The target was a putative RNA binding protein from Gammaproteobacteria.

Target sequence: MPTLNNSQKRHLKALAHHRKPVVIIGAGGLTPAVMHEILLALDHHELVKIRINTEEREDREAMIVEICEAAEATLVQRIGHIATLFRRNLDSPRIELP

Starting binder sequence: MSEEEVREILRDGRELIREIRRFLRNPEEFERYFRRLARNRRAFDEYFARVMRVLRRLARGAQRNEELAEYAREVSPDVREFFRMFFELYNKNQ

Predicted structure:
């Protein structure tokens, strides 16, 4: 999996700034349906925000690791309950990286 | 983090990874199992929750313990391939 360099991360953070979370992980946690929504969103947008409404920071951080592993996605930024994820769609690229 | 807790996480992790590797070697067996689970939404969600609970404990432990971190890195490719297979089947059965 290619690692994003600092210039690329900065670019993606700027693009993501005004985006709204497209998936919200609530009390039901990371279910198959929720994970599938994340996969579809990444296929469609490449760069997505998700909101993770868990009580403990450590649980959120572990969940982000699991999501990135399952989706083969890269964590661009994490601010509070919002994680910004990126996965290039090789078949239909949307975002140009510097 | 106690030595007992590390052993428990490793034991549960190894047990899951053994299962994952078996399914990766036998994808038709996994597909039959998947379809059986999918007939009962509660059982299906409980299976997924069990898998995620083991992996989350490993991920949390890996932040605090080098042996767990090394194991997590070792098994990461198997976990990725398992989820790829899982969600391909999930998507096909929507």
């Amino acid at each position: 999996m290619p690692t994003l360099n600092n210039s690329q991360k900065r670019h993606l953070k700027a693009l993501a700034h005004h985006r709204k979370p497209v998936v919200i992980i609530g009390a039901g946690g990371l279910t198959p349906a929720v994970m599938h929504e994340i996969l579809l969103a990444l296929d469609h947008h490449e760069l997505v925000k998700i909101r993770i409404n868990t009580e403990e920071r450590e649980d959120r951080e572990a969940m982000i690791v699991e999501i990135c592993e399952a989706a083969e996605a890269t964590l661009v930024q994490r601010i509070g309950h919002i994680a910004t994820l990126f996965r290039r769609n090789l078949d239909s690229p949307r975002i140009e990286l510097p | 983090m106690s030595e007992e807790e590390v052993r428990e996480i490793l034991r549960d992790g190894r047990e899951l990874i053994r299962e994952i590797r078996r399914f990766l070697r036998n994808p038709e067996e996994f597909e039959r199992y998947f379809r059986r689970l999918a007939r009962n939404r509660r059982a299906f969600d409980e299976y997924f929750a069990r898998v995620m609970r083991v992996l989350r404990r490993l991920a949390r432990g890996a932040q605090r313990n080098e042996e767990l971190a090394e194991y997590a890195r070792e098994v990461s490719p198997d976990v990725r391939e398992f989820f790829r297979m899982f969600f391909e089947l999930y998507n096909k059965n929507q």

All structures and outcomes were computed rather than measured, with each shift in binding reflecting how a structure prediction model rated that variant's interface.

## Variant 1: R56E

Arg56, on the binder's third helix, only grazed the target's Leu30, Ala62, Met63 and Glu66. R56E reversed its charge.

The variant ranked far lower than the starting design, which remained the incumbent, or best design so far. No reliable binding pose emerged, so there were no new contacts to inspect. A likely cause was repulsion, since the change put a carboxylate near the target's Glu66, on a helix that also carried Glu58 and Asp59.

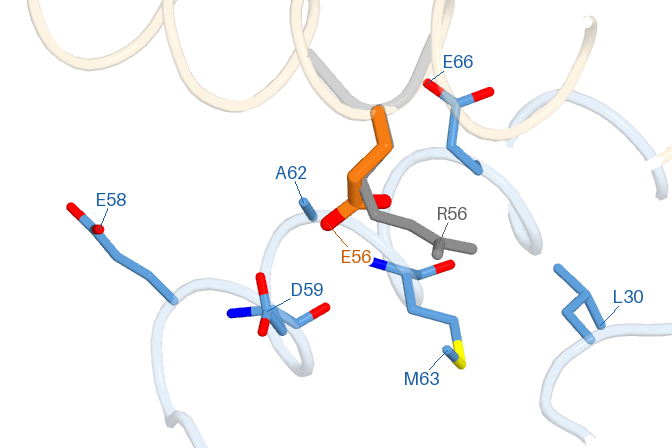
R56E laid onto the earlier design's pose, with the old side chain in gray, the new one in orange, and target Leu30, Glu58, Asp59, Ala62, Met63 and Glu66 in blue. Throughout, dashed lines are the polar contacts of just the one model drawn; some don't hold up in repeat predictions, and the text doesn't count them.

## Variant 2: F87L

On the binder's fourth helix, Phe87 lay against the target's Pro32, Met35, His36 and Leu39. F87L kept the position hydrophobic but removed the ring.

This change was computed to be strongly unfavorable, and the binder could no longer be placed with confidence. Leucine is smaller than phenylalanine and lacks its flat face, so it probably could not cover the same patch.

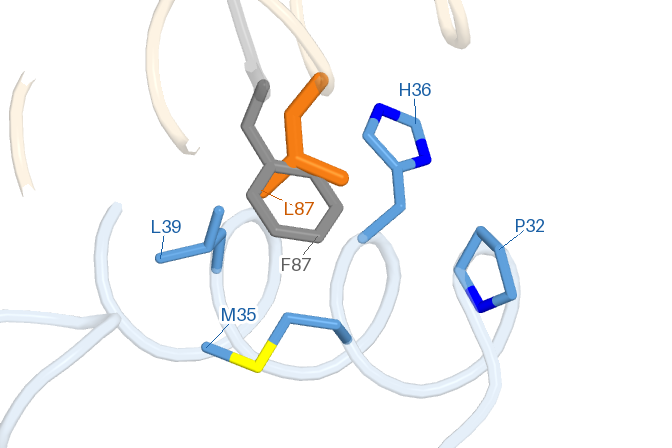
F87L beside target Pro32, Met35, His36 and Leu39.

## Variant 3: R56Q

R56Q put a neutral, polar glutamine in place of binder Arg56, with its glancing contacts to target Leu30, Ala62, Met63 and Glu66.

The variant ranked higher and became the incumbent. Gln56 settled against the target's Ala62, Met63 and Glu66, and the neighboring binder Leu55 also gained contact with Glu66. Although arginine might seem the natural partner for an acidic helix, a shorter side chain apparently fitted better here, provided it did not bring glutamate's negative charge.

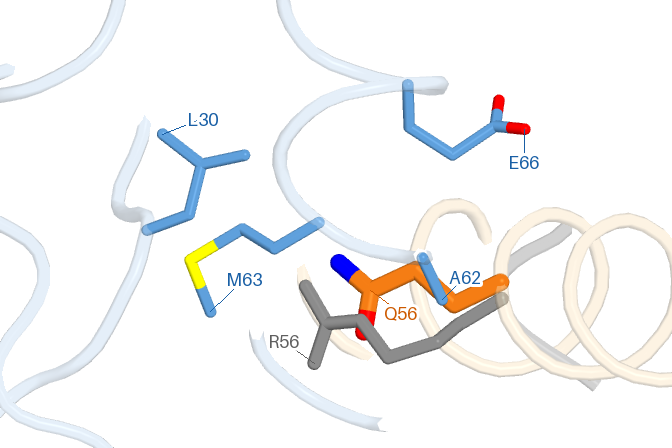
R56Q with target Leu30, Ala62, Met63 and Glu66.

## Variant 4: F48L

In the new incumbent, Phe48 on the third helix rested on the target's loop residues Leu30 and Thr31 and on the adjoining Pro32. F48L exchanged its ring for a smaller, branched side chain.

The result ranked far below the incumbent and had no dependable pose. The broad aromatic surface may have been needed to span this junction of loop and helix.

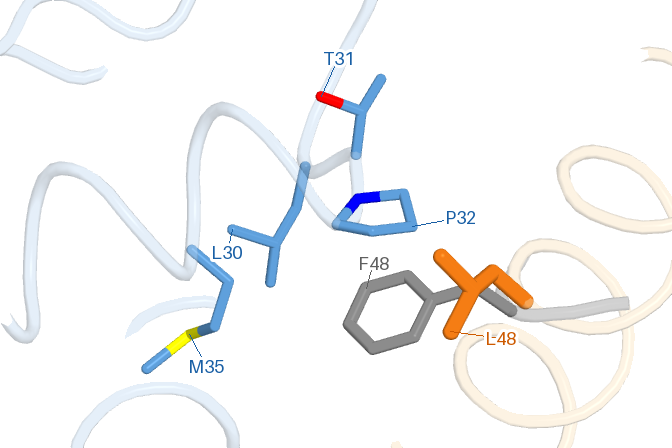
F48L overlaid on the earlier design's pose, with target Leu30, Thr31, Pro32 and Met35.

## Variant 5: A59Y

The methyl group of Ala59, on the binder's third helix, touched target Ala62 and Val65. A59Y introduced a much larger, aromatic side chain.

The change was computed to be roughly neutral and was not kept. Tyr59 held both contacts and also reached target Glu66, while binder Leu55 lost its contact with that residue. The gain and the loss may simply have canceled.

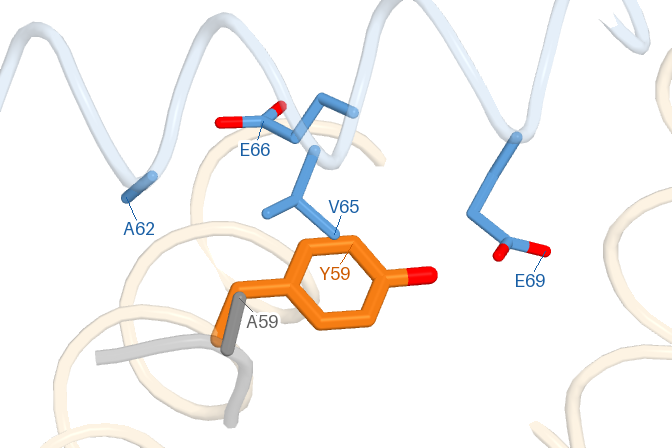
A59Y near target Ala62, Val65, Glu66 and Glu69.

## Variant 6: Y90M

Tyr90, toward the end of the binder's fourth helix, leaned on target Pro32 and His36. Y90M replaced it with a flexible methionine.

Compared with the incumbent, this variant ranked much lower. Met90 still reached Pro32 but not His36, and binder Phe87 lost its own contact with Pro32. This suggested that the tyrosine ring both bridged the two target residues and helped to seat the phenylalanine one turn away.

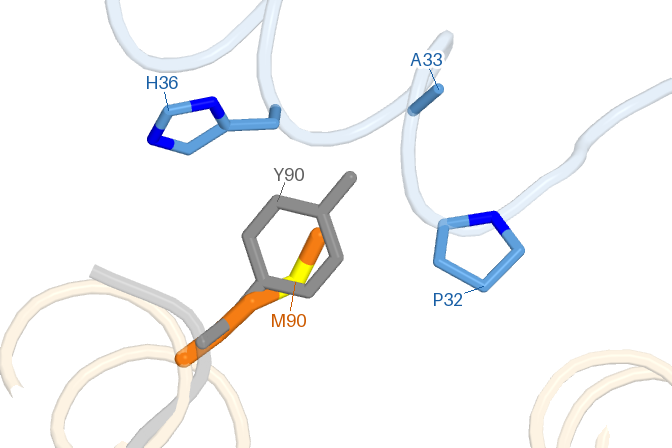
Y90M alongside target Pro32, Ala33 and His36.

## Variant 7: V79E

V79E placed an acid on the binder's fourth helix, where Val79 had sat against the target's Glu69.

The computed effect was highly unfavorable, and no trustworthy pose was found. Valine can rest against a glutamate's methylene groups without charge repulsion, whereas a second carboxylate probably repelled Glu69.

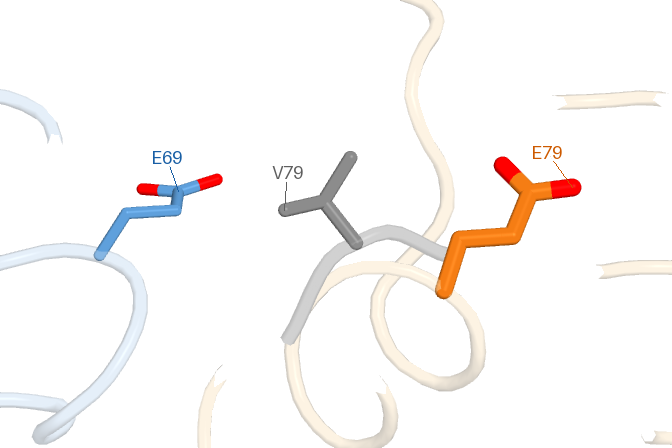
V79E superimposed on the earlier design's pose, with target Glu69.

## Variant 8: F44L

Phe44, on the binder's third helix, was among the aromatic residues contacting target Pro32. F44L reduced it to leucine.

This change was computed to be favorable and joined R56Q in the incumbent. Leu44 only brushed Pro32, but binder Phe86 now packed against that proline. The smaller residue may have allowed Phe86 to move in, so the benefit could have arisen away from the changed side chain.

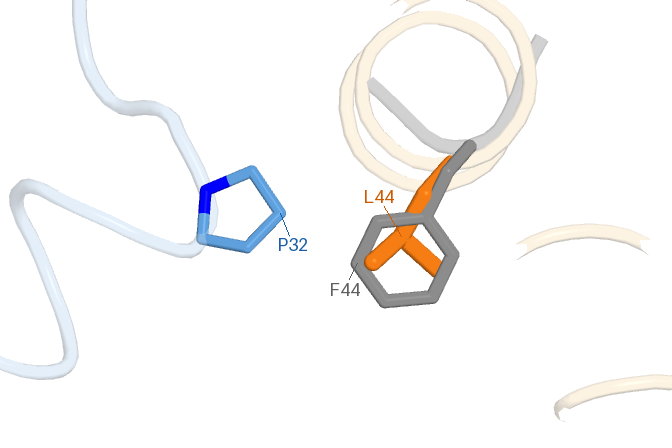
F44L next to target Pro32.

## Variant 9: M52S

Met52, on the incumbent's third helix, lay against target Glu66. M52S swapped its long nonpolar side chain for a short one bearing a hydroxyl.

The variant ranked higher, making F44L+M52S+R56Q the incumbent. Binder Ser52 and Gln56 both formed hydrogen bonds to Glu66, and binder Phe83 came to rest against it, while Leu55 and Gln56 gave up their packing there. The target's carboxylate was probably better served by hydrogen bond donors than by methionine.

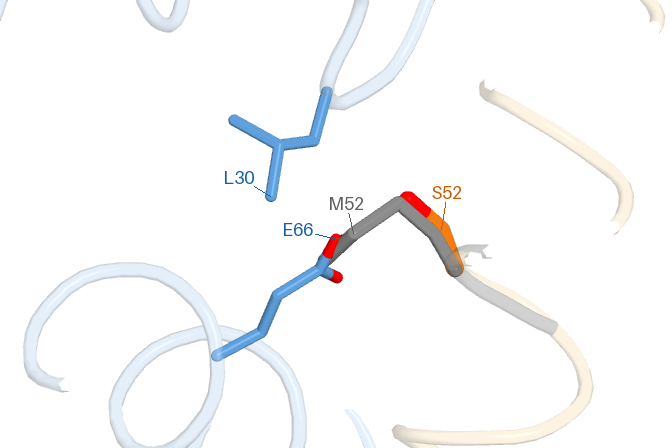
M52S with target Leu30 and Glu66.

## Variant 10: Q63K

Gln63, near the end of the binder's third helix, made a hydrogen bond to target Glu61. Q63K gave the position a positive charge.

The ranking hardly moved, and the incumbent kept its glutamine. Lys63 formed a salt bridge with Glu61 in place of the hydrogen bond. Water competes for charged groups, which may explain why the ion pair offered no clear advantage.

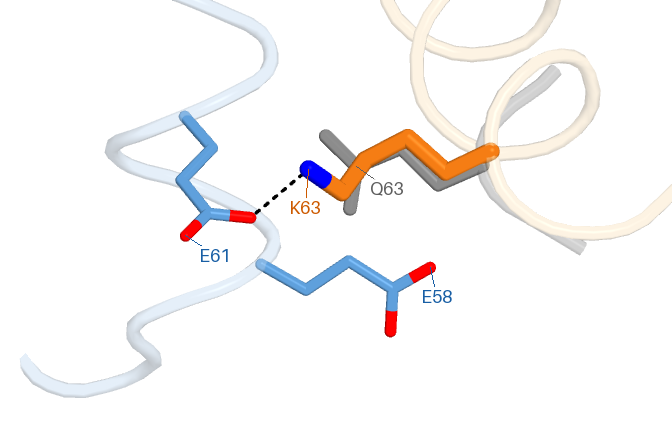
Q63K near target Glu58 and Glu61.

## Variant 11: R64Y

The next residue along the binder, Arg64, formed a salt bridge with target Glu58. R64Y substituted an uncharged aromatic side chain.

A much lower ranking followed. Tyr64 hydrogen-bonded to Glu58 and packed against it, and binder Gln56 regained its packing with target Glu66. However, binder Arg60, Phe86 and Phe87 lost contact with target Ala62, Pro32 and His36, respectively. The salt bridge may have anchored an alignment on which even distant contacts depended.

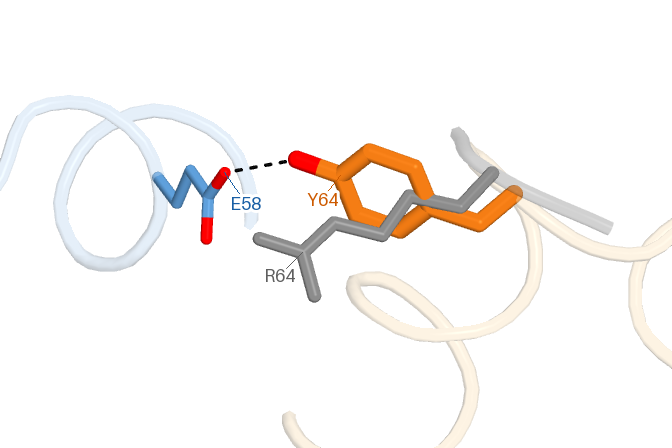
R64Y beside target Glu58.

## Variant 12: N93Y

N93Y added an aromatic ring near the binder's C-terminus, where Asn93 had no consistent contact with the target.

The variant ranked about level with the incumbent and was not carried forward. Tyr93 found no lasting partner either, presumably because the position lay outside the interface.

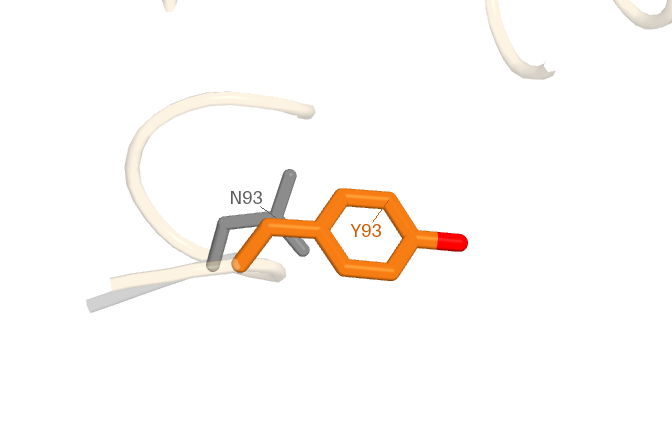
N93Y, with no target residue close enough to be drawn.

## Variant 13: D45V

Asp45, on the binder's third helix, made only a faint contact with target Pro32. D45V replaced the acid with a hydrophobic, beta-branched residue.

The change was computed to be markedly unfavorable, leaving the binder's placement uncertain. So marginal a contact did not explain so large an effect. Valine's modest helix propensity might have disturbed the binder itself, but that remained conjecture.

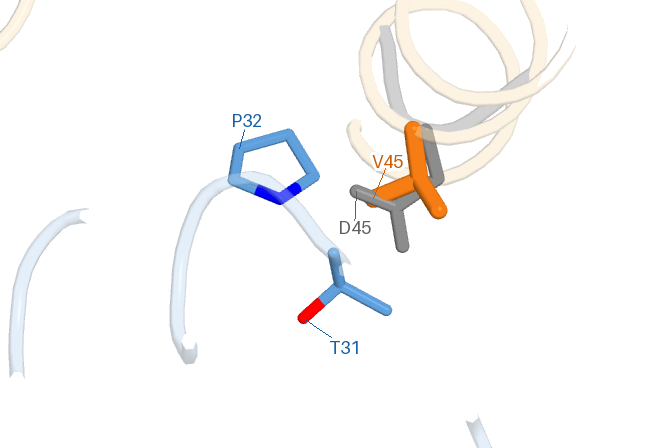
D45V laid onto the earlier design's pose, with target Thr31 and Pro32.

## Variant 14: F86A

Phe86, on the binder's fourth helix, had packed against target Pro32 since F44L was adopted. F86A cut it back to a methyl group.

This variant ranked far lower and yielded no convincing pose. Losing the ring probably left a gap beside the proline, and it may also have loosened the packing between the binder's helices.

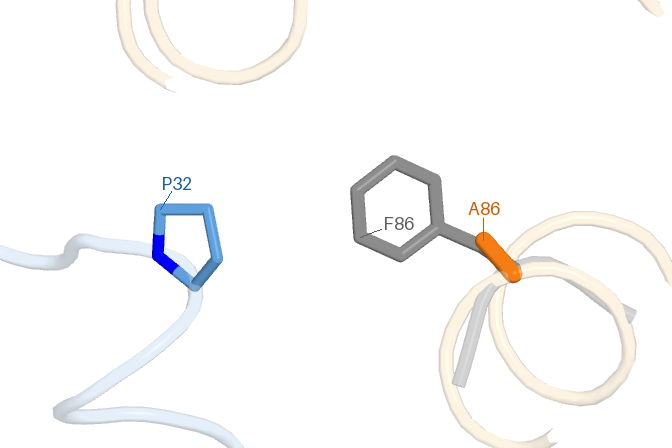
F86A overlaid on the earlier design's pose, with target Pro32.

## Variant 15: N91H

Asn91, on the binder's fourth helix, was hydrogen-bonded to target His36. N91H exchanged its amide for an imidazole.

The predicted effect was negligible, so the incumbent stayed as it was. His91 also hydrogen-bonded to His36. Both side chains can donate or accept such a bond, which likely made them interchangeable here.

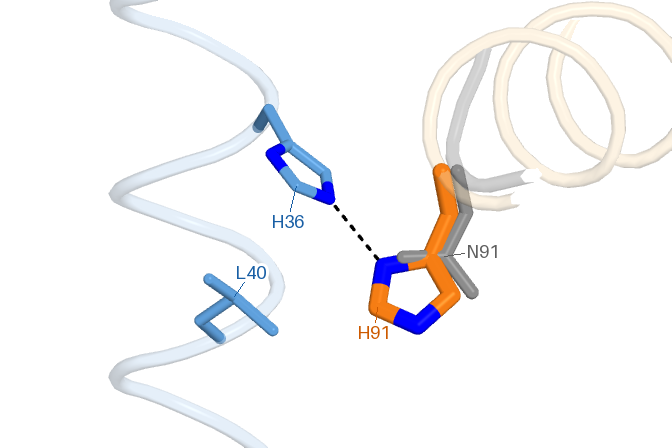
N91H with target His36 and Leu40.

## Variant 16: S76W

Ser76, early in the binder's fourth helix, made a hydrogen bond to target Glu69. S76W put a bulky indole in its place.

The variant fell far below the incumbent in rank, with no well-defined pose. The serine hydroxyl was gone, and tryptophan was probably too large for so close an approach to the target helix.

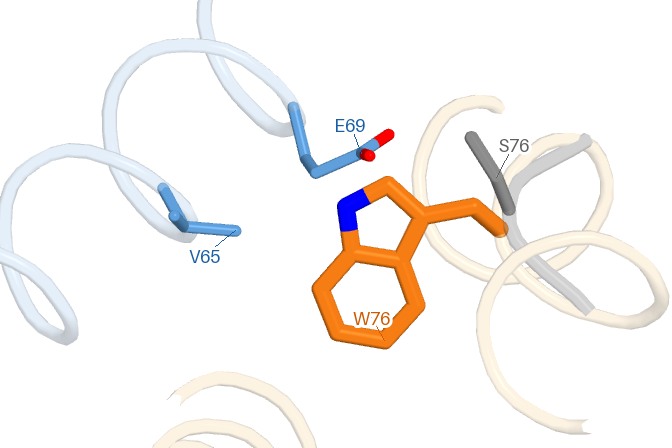
S76W superimposed on the earlier design's pose, with target Val65 and Glu69.

## The best design

The best design overall was F44L+M52S+R56Q, which ranked far higher than the start and had a confidently predicted interface.

Final binder sequence: MSEEEVREILRDGRELIREIRRFLRNPEEFERYFRRLARNRRALDEYFARVSRVLQRLARGAQRNEELAEYAREVSPDVREFFRMFFELYNKNQ

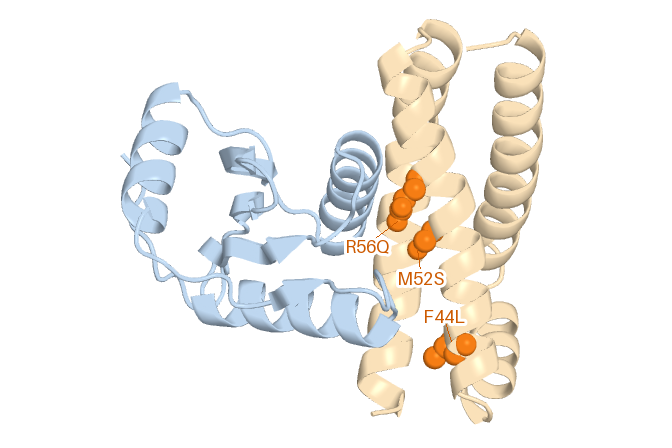
The whole final complex, with the target in pale blue, the binder in pale orange and the side chains changed by F44L+M52S+R56Q as orange spheres.

## What this target wanted from a binder

The predictions favored aromatic cover for the target patch running from Leu30 to Leu39. Binder Phe48, Phe86, Phe87 and Tyr90 all met target Pro32, and each non-aromatic replacement tried among them ranked far lower. Binder position 44 was the exception, with leucine preferred to phenylalanine.

Along the target's acidic stretch, the predictions favored hydrogen bond donors and well-placed positive charges. Neutral binder residues served target Glu66 (Ser52 and Gln56), Glu61 (Gln63) and Glu69 (Ser76). Binder Arg60, Arg64, Arg80 and Arg84 paired with target Asp59, Glu58, Glu69 and Glu72, respectively, although only Arg64 was tested. Binder Ala59 and Phe83 added nonpolar packing along the same stretch.

In the binder, A59Y, Q63K, N91H and N93Y were tolerated without clear predicted benefit. The changes to avoid, by these predictions, were acids facing the target's glutamates at binder positions 56 and 79, loss of any of the four central rings, tyrosine in place of Arg64, a bulky residue in place of Ser76 and, for reasons the contacts left open, valine in place of Asp45.